# Mutating a nanobody against the cyclophilin domain of CPR6

The target is the cyclophilin-type domain of peptidyl-prolyl cis-trans isomerase CPR6 from Saccharomyces cerevisiae.

Target sequence: FFDISIGGKPQGRIVFELYNDIVPKTAENFLKLCEGNAGMAKTKPDVPLSYKGSIFHRVIKDFMCQFGDFTNFNGTGGESIYDEKFEDENFTVKHDKPFLLSMANAGPNTNGSQAFITCVPTPHLDGKHVVFGEVIQGKRIVRLIENQQCDQENNKPLRDVKIDDCGV

Starting nanobody binder, numbered sequentially: EVQLVESGGGLVQPGGSLRLSCAASRFTFFVLAMYWVRQAPGKGLEWVSEIRIASGTTKYPDSVKGRFTISRDNAKNTLYLQMNSLRPEDTAVYYCAALVVEDTSSYGFGLKLYRGQGTLVTVSS

Predicted complex (target, then binder):
């Protein structure tokens, strides 16, 4: 789960279901980053491997809400529990509905910690991004995040959308 | 890459009607929204309609609301602007535009606005 605040004001909890049976490695990465007990980032040893305290750094209405850069908070960082990056596990699940949980990347086999929640079907991402879960609670909060006013250049919400707490 | 080609401009009398078309290339790009914008002689660009692709929701400024209708034919990959009750102040070059999602090399998605070459609409006696 993620406990979300917007501009410092608590909004409630988003709960995910992970597809452990389809993408166990990718789901394990997300689960451990929610638990925050996988140790420290290799790229920044004073930063824990955890989503707690990080933000949604890129939000595009009618597309997706992106998060998970807990090292740089701007889309350039993040780290997986396995190493800095890991391989695309499979592309079995398609981006065929909103509220899917999928890995962000910088090309093939570059999964770290950044992920996004779809706000519409995004089939152009099929075969490029690994879908590993879905939102089962808090879809209203995802829509609140989607509709935040964002900077036109970098699509960062003007009011911080923060993961105040996360866990299993 | 999205390519946009406008057509249907021309000379029309005040009170008349005209339908503009915008042919879009068949690419796998993700299009968030499409627009019609216009530029009257000696003036800046003015937004005149929006259609959000996912929802089909349309928006218009007060200057054209009730007179202009944006629509899209998914089968033909074509955007339309139906202009009714035309006025001399509607005289402008009309551009079709598309807001698309671009992949970036830095764990991200960016937005890019593509615009066509324009088609001239003249409303005059």
């Amino acid at each position: 789960f993620f406990d979300i605040s917007i501009g410092g004001k608590p909004q409630g909890r988003i709960v995910f279901e992970l597809y452990n049976d389809i993408v166990p490695k990718t789901a394990e990465n997300f689960l451990k980053l929610c638990e925050g007990n996988a140790g420290m980032a290799k790229t920044k040893p004073d930063v824990p491997l955890s989503y707690k305290g990080s933000i949604f750094h890129r939000v595009i209405k009618d597309f997706m809400c992106q998060f998970g850069d807990f090292t740089n908070f701007n889309g350039t960082g993040g780290e997986s529990i396995y190493d800095e990056k890991f391989e695309d596990e499979n592309f079995t699940v398609k981006h065929d509905k909103p509220f899917l949980l999928s890995m962000a990347n910088a090309g093939p086999n570059t999964n770290g910690s950044q992920a996004f929640i779809t706000c519409v079907p995004t089939p152009h991402l099929d075969g490029k991004h690994v879908v590993f879960g879905e939102v089962i609670q808090g879809k209203r909060i995802v829509r609140l995040i989607e509709n935040q006013q964002c900077d036109q250049e970098n699509n960062k919400p003007l009011r911080d959308v923060k993961i105040d707490d996360c866990g299993v | 890459e999205v390519q946009l080609v406008e057509s249907g401009g021309g000379l029309v009398q005040p009170g008349g009607s005209l339908r503009l078309s915008c042919a879009a290339s068949r690419f796998t790009f993700f299009v968030l929204a499409m627009y019609w914008v216009r530029q009257a002689p000696g003036k800046g660009l003015e937004w005149v309609s929006e259609i959000r692709i996912a929802s089909g929701t349309t928006k218009y400024p007060d200057s054209v609301k009730g007179r202009f209708t944006i629509s899209r034919d998914n089968a033909k990959n074509t955007l339309y602007l139906q202009m009714n009750s035309l006025r001399p102040e509607d005289t402008a070059v009309y551009y079709c535009a598309a807001l698309v999602v671009e992949d970036t090399s830095s764990y991200g998605f960016g937005l890019k606005l593509y615009r066509g070459q324009g088609t001239l609409v003249t409303v005059s006696s």

All structures and binding outcomes here are computed predictions, not experimental measurements.

Variant 1. After the binder mutations Ser106Gly, Tyr107Phe and Leu111Pro, predicted binding is worse than that of the starting design. All lie in the CDR3 loop, where Ser106 grazes target Gly75, Tyr107 lies along target Ala104 to Ala106, and Leu111 meets target Ile60 and Asn155. The mutant cannot be placed reliably, and no single mutation can be blamed.

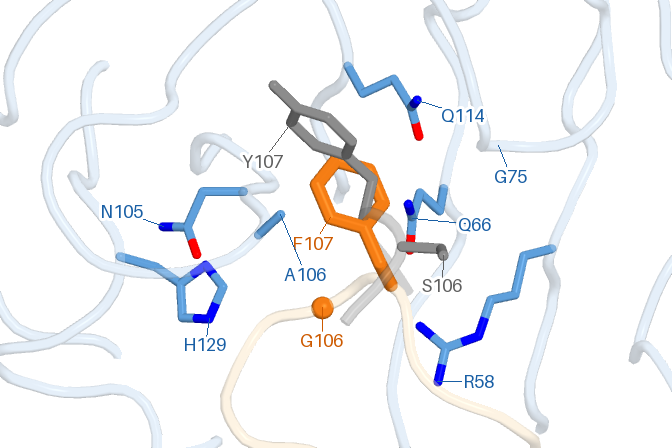
Tyr107Phe and Ser106Gly, with old side chains in gray, new in orange, and target residues including Arg58, Gly75 and Asn105 in blue. Here and below, any dashes link polar atoms that lie close in one sampled model; some don't hold up in repeat predictions, and the text doesn't count them.

Variant 2. Versus the starting design, Tyr107Phe alone is predicted to bind about equally well and is not kept. Removing the hydroxyl costs a hydrogen bond to the backbone of target Thr110, but the ring keeps its packing. A backbone hydrogen bond to target Asn105 and a salt bridge from binder Asp103 to target Lys128 appear and may compensate.

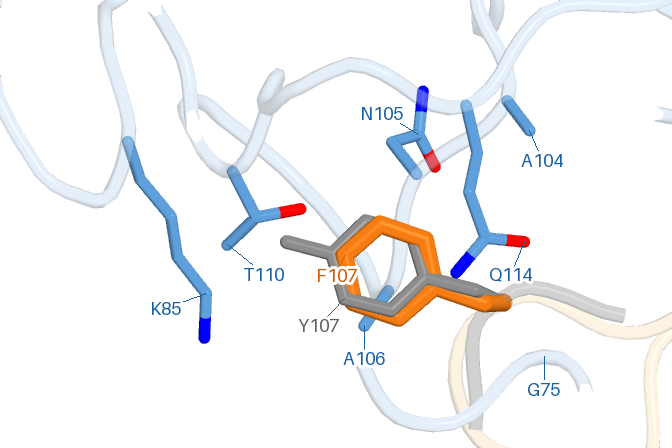
Tyr107Phe beside target Ala104, Asn105, Thr110 and Gln114.

Variant 3. Phe30Tyr, Asp103Glu and Phe109Tyr together are expected to make the binder inferior to the starting design. Beforehand, Phe30 in CDR1 rests on target Phe63, Val120 and His124, Asp103 brushes target Lys128, and Phe109 fills a pocket lined by target Phe63, Met64, Phe116, Leu125 and His129. Hydroxyls may suit these largely nonpolar sites poorly, but there is no dependable model of the mutant complex to check.

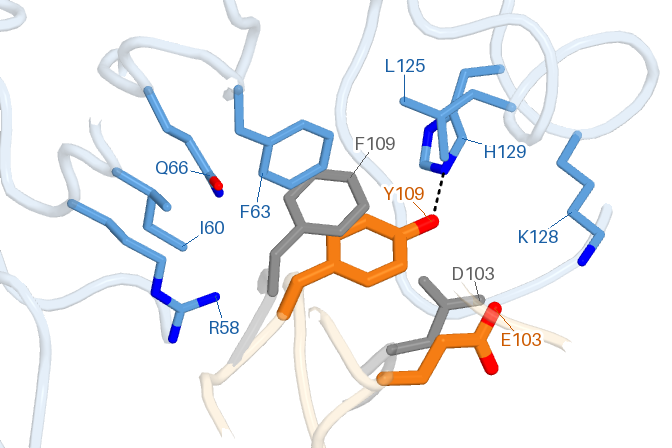
Phe109Tyr and Asp103Glu near target Phe63, Leu125, Lys128 and His129.

Variant 4. With Asp103Glu alone, predicted binding is slightly better than that of the starting design. Where aspartate hardly reaches target Lys128, glutamate forms a salt bridge with it, and also rests against and hydrogen-bonds to target His129. The extra methylene probably brings the carboxylate within range. This becomes the best design so far.

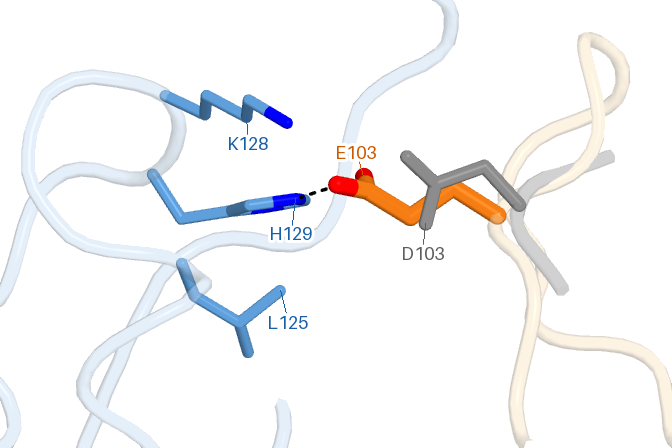
Asp103Glu with target Leu125, Lys128 and His129.

Variant 5. Versus the best design so far, which now carries Glu103, Tyr107Phe is modelled to bind equally well and is set aside. The hydrogen bond to target Thr110 again disappears, while ring packing and backbone bonds to target Arg58 and Gln66 persist. The hydroxyl seems dispensable, perhaps because its bond only repays the cost of leaving water.

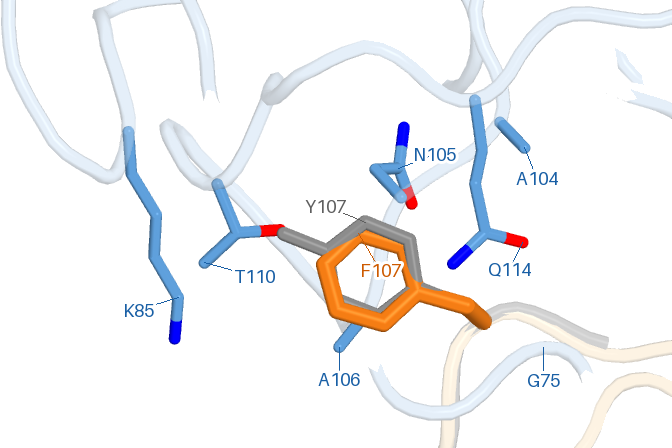
Tyr107Phe among target Ala104, Ala106, Thr110 and Gln114.

Variant 6. Phe109Tyr is predicted to make the binder inferior to the best design so far. Tyrosine gains a hydrogen bond to target His129 but loses contact with target Met64 and Phe116. Binder Glu103 also loses its hydrogen bond to that histidine, and binder Tyr107 rearranges its contacts. The new polar bond apparently does not make up for poorer hydrophobic packing.

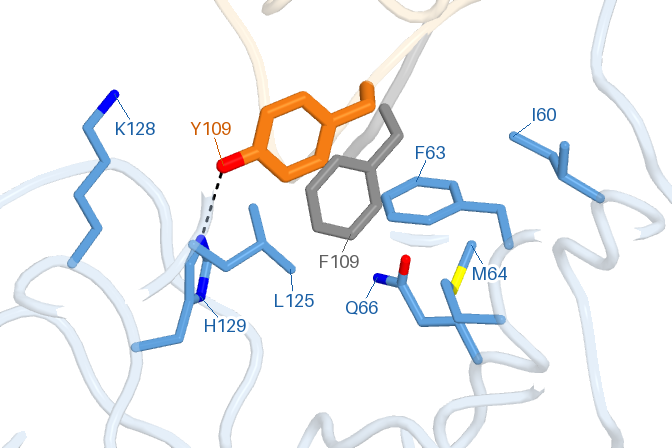
Phe109Tyr with target Phe63, Met64, Leu125 and His129.

Variant 7. After Phe30His, Ser105Gly, Ser106Asn and Tyr107Phe, computed binding is better than that of the best design so far, and all four are carried forward. His30 gives up target Val120 but hydrogen-bonds to the backbone of target Asp62, while Phe107 trades the bond to target Thr110 for a backbone bond to target Asn105. Gly105 loses a faint contact with target Ala106, and Asn106 only skims the surface. The new hydrogen bonds may help, but the gain belongs to the group.

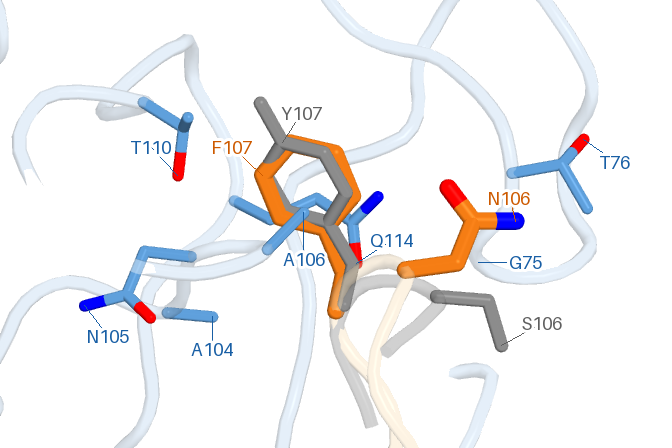
Tyr107Phe and Ser106Asn near target Gly75, Thr76, Asn105 and Ala106.

Variant 8. Versus the best design so far, Phe107Thr is predicted to bind worse. Threonine loses the packing against target Ala106 and the backbone bonds to target Gln66 and Asn105, and binder Glu103 loses its salt bridge. A small, branched side chain probably cannot fill the space that either aromatic ring occupies.

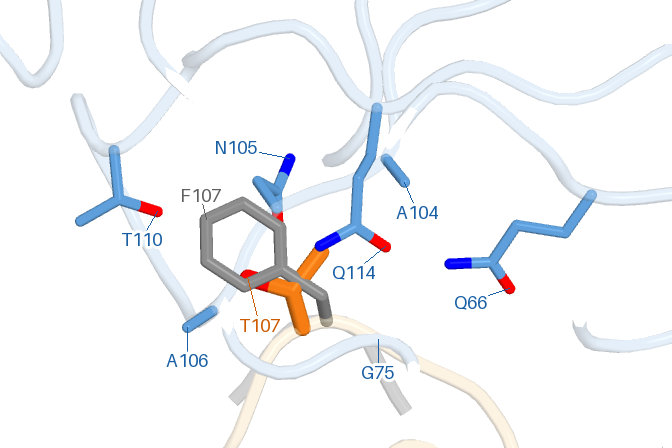
Phe107Thr beside target Gln66, Asn105, Ala106 and Gln114.

Variant 9. His30Phe, Glu103Asp, Phe107Tyr and Leu111Pro are expected to make the binder far inferior to the best design so far. The set reverses three earlier mutations, replacing residues bonded to target Asp62, Lys128 and Asn105, and puts proline where leucine meets target Ile60. No reliable bound structure emerges, so the cause remains unresolved.

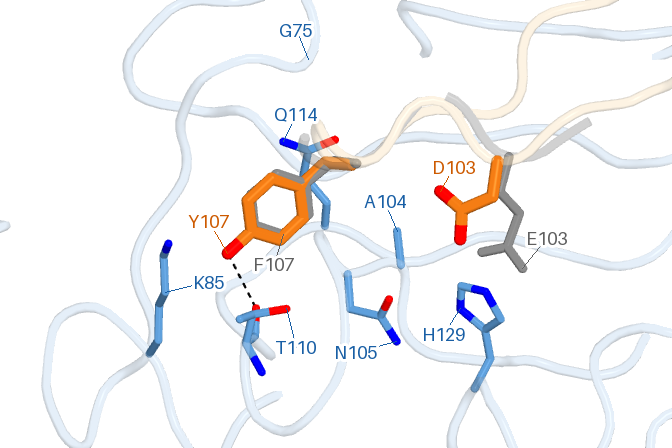
Phe107Tyr and Glu103Asp with target Asn105, Thr110, Gln114 and His129.

Variant 10. With Arg52Tyr, predicted binding is worse than that of the best design so far. Arg52 in CDR2 forms a salt bridge with target Asp62, whereas tyrosine finds no lasting contact, and binder Leu32 also slips off target Ile60. This acidic spot appears to favor a positively charged partner.

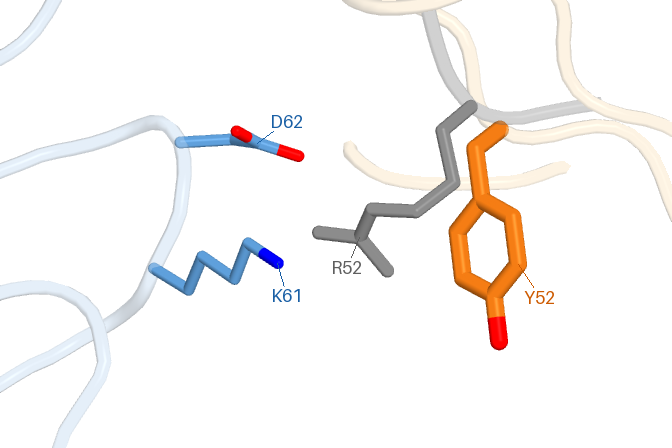
Arg52Tyr near target Lys61 and Asp62.

Variant 11. Versus the best design so far, Phe109Trp is modelled to bind slightly worse. The larger ring keeps the hydrophobic contacts and also reaches target Gln66 and His129, but binder Glu103 loses its salt bridge and its packing against that histidine. Tryptophan may gain its extra contacts at a neighbor's expense.

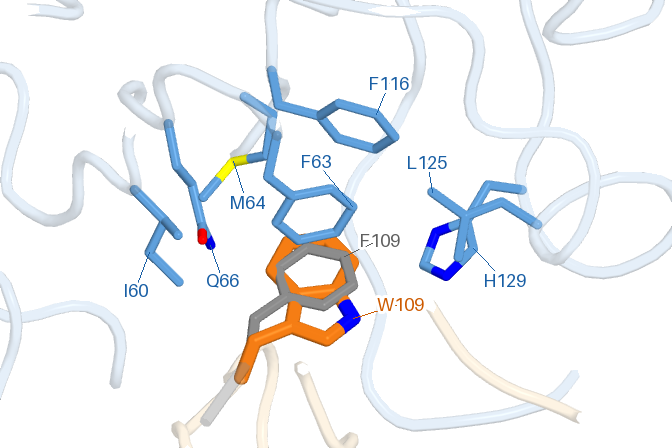
Phe109Trp among target Phe63, Met64, Gln66, Phe116 and His129.

Variant 12. His30Tyr is predicted to leave the binder slightly inferior to the best design so far. Tyrosine keeps histidine's contacts and adds target Val120. Nearby, binder Leu32 leaves target Ile60, and binder Ala54 shifts from target Asp62 to Val120. These mixed changes do not clearly explain the small loss.

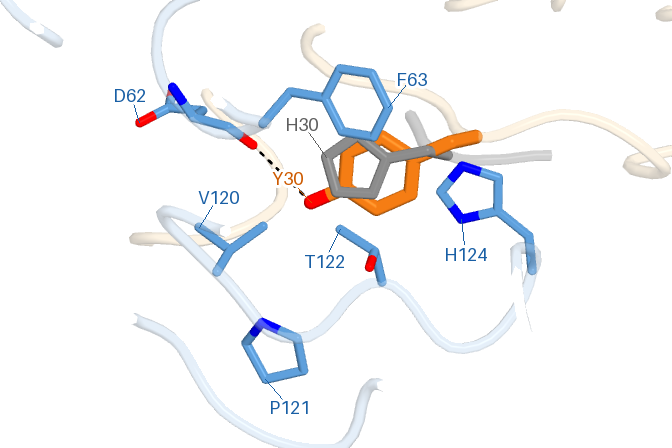
His30Tyr with target Asp62, Phe63, Val120 and His124.

Variant 13. After Phe29Gly, Val100Ile and Gly110Lys, computed binding is slightly better than that of the best design so far, and all three are kept. Position 29 in CDR1 only grazes target His124 before and after, while positions 100 and 110 in CDR3 make no persistent target contact. Contacts do not explain the gain, though an effect on loop shape is possible.

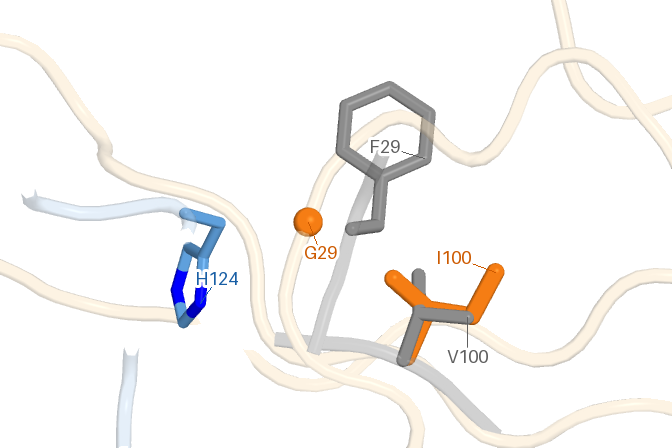
Phe29Gly and Val100Ile, shown with target His124.

Variant 14. Versus this updated best design, Phe107Thr is again predicted to bind worse. This time the backbone bond to target Gln66 and the salt bridge of binder Glu103 survive. The losses shared with variant 8 are the packing against target Ala106 and the backbone bond to target Asn105. Since tyrosine does as well as phenylalanine without that bond, the missing ring is the likelier cause.

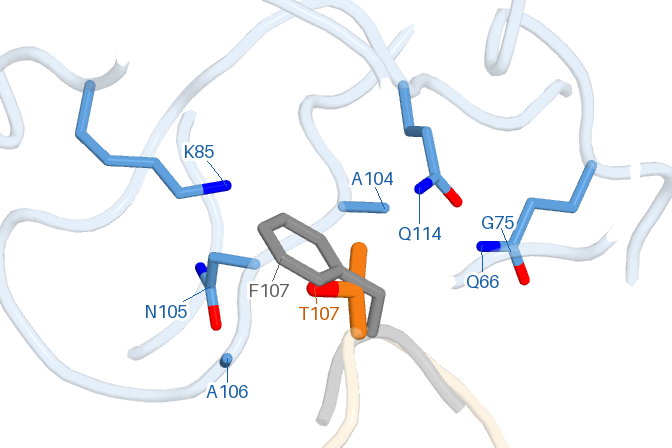
Phe107Thr near target Gln66, Ala104, Asn105 and Ala106.

Variant 15. Leu111Pro is expected to make the binder slightly superior to the best design so far, and it is carried forward. Both residues lean on target Ile60, so the contacts offer no explanation, but proline may steady CDR3 by restricting its backbone. This mutation is also part of variants 1 and 9, so membership of a losing group need not rule out a mutation in another background.

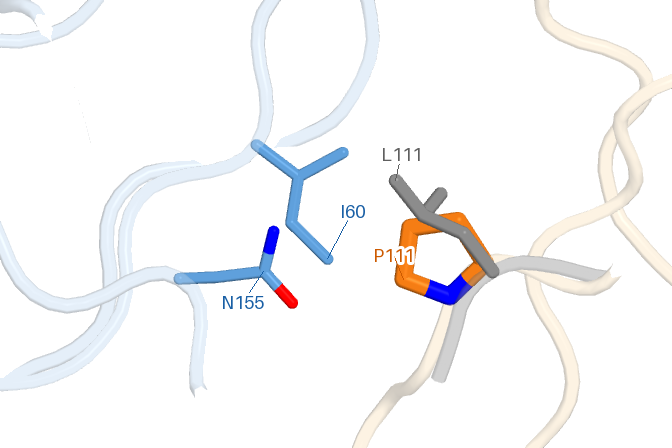
Leu111Pro beside target Ile60 and Asn155.

Variant 16. With Leu32Asp, Glu103Leu, Asn106Gln and Phe107Gln, predicted binding is far worse than that of the best design so far. The mutant has no trustworthy placement, leaving only the old contacts as clues. Asp32 brings negative charge to a CDR1 position touching target Ile60 and Asp62, Leu103 cannot form a salt bridge with target Lys128, and Gln107 lacks the ring. Any of these could contribute, as could the change at the lightly touching position 106.

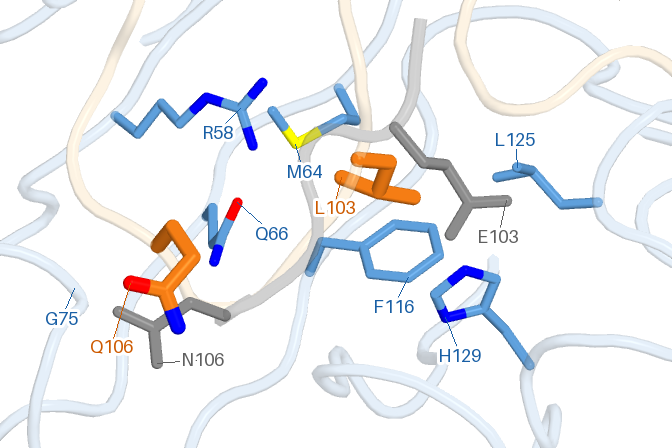
Glu103Leu and Asn106Gln with target Gly75, Leu125 and His129.

Variant 17. Versus the best design so far, Pro111Thr is modelled to bind about equally well, so proline stays. Threonine still contacts target Ile60, although binder Phe109 loses touch with target Phe116. The tie suggests that proline's rigidity is not essential here.

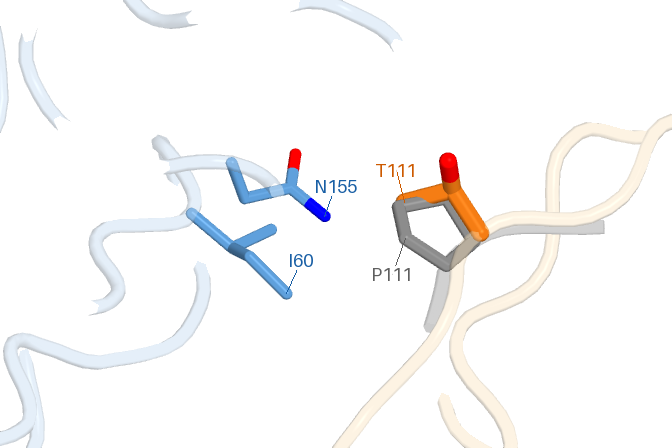
Pro111Thr beside target Ile60 and Asn155.

Variant 18. Val101Tyr, Gly108Trp and Phe109Ser are predicted to make the binder far inferior to the best design so far. Beforehand, Val101 sits against target Ile60 and Phe63, Gly108 brushes target Arg58, and Phe109 occupies the hydrophobic pocket. The bulky replacements may crowd the interface while serine leaves the pocket unfilled, but the modelled complex is too uncertain to tell.

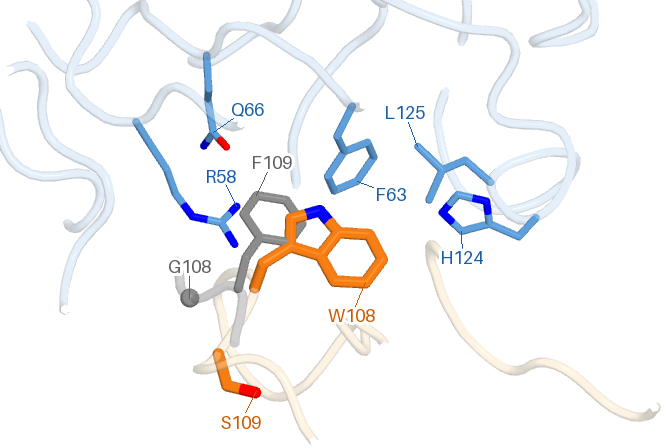
Phe109Ser and Gly108Trp near target Arg58, Phe63 and Leu125, with the old binder superimposed on the new pose.

The best design overall is variant 15, which carries Phe29Gly, Phe30His, Val100Ile, Asp103Glu, Ser105Gly, Ser106Asn, Tyr107Phe, Gly110Lys and Leu111Pro. It is predicted to bind far better than the starting design, and its interface is modelled with moderate confidence.

Final sequence: EVQLVESGGGLVQPGGSLRLSCAASRFTGHVLAMYWVRQAPGKGLEWVSEIRIASGTTKYPDSVKGRFTISRDNAKNTLYLQMNSLRPEDTAVYYCAALIVEETGNFGFKPKLYRGQGTLVTVSS

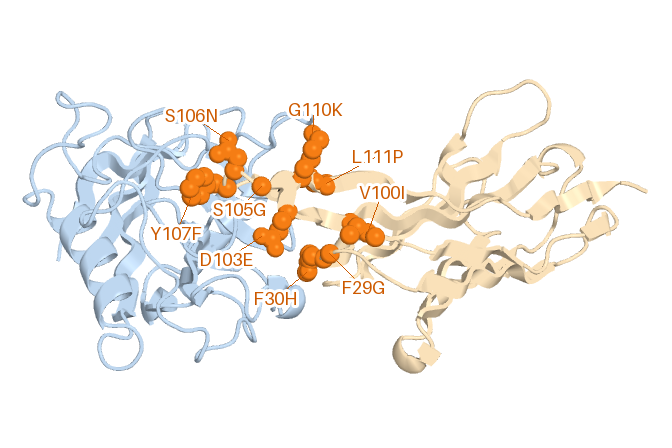
The final complex, with the target in pale blue, the binder in pale orange and side chains that differ from the start as orange spheres.

Against this target, the predictions favor a binder anchored by two aromatic residues in CDR3, whose backbones hydrogen-bond to target Arg58. Position 109 prefers phenylalanine in the pocket formed by target Phe63, Met64, Phe116 and Leu125. Position 107 accepts phenylalanine or tyrosine against target Ala104 to Ala106 and Gln114.

Around these anchors, the predictions favor complementary charges with enough reach: binder Glu103 for target Lys128, and binder Arg52 for target Asp62. Binder His30 has a slight edge over tyrosine beside target Phe63 and His124. The binder's nonpolar Leu32 and Val101 cover target Ile60, though neither is tested alone, and position 111 does about as well there with threonine as with proline. The changes to avoid, by these predictions, are removing the ring at binder position 107, adding a hydroxyl or, less seriously, bulk at 109, and giving up the salt bridges.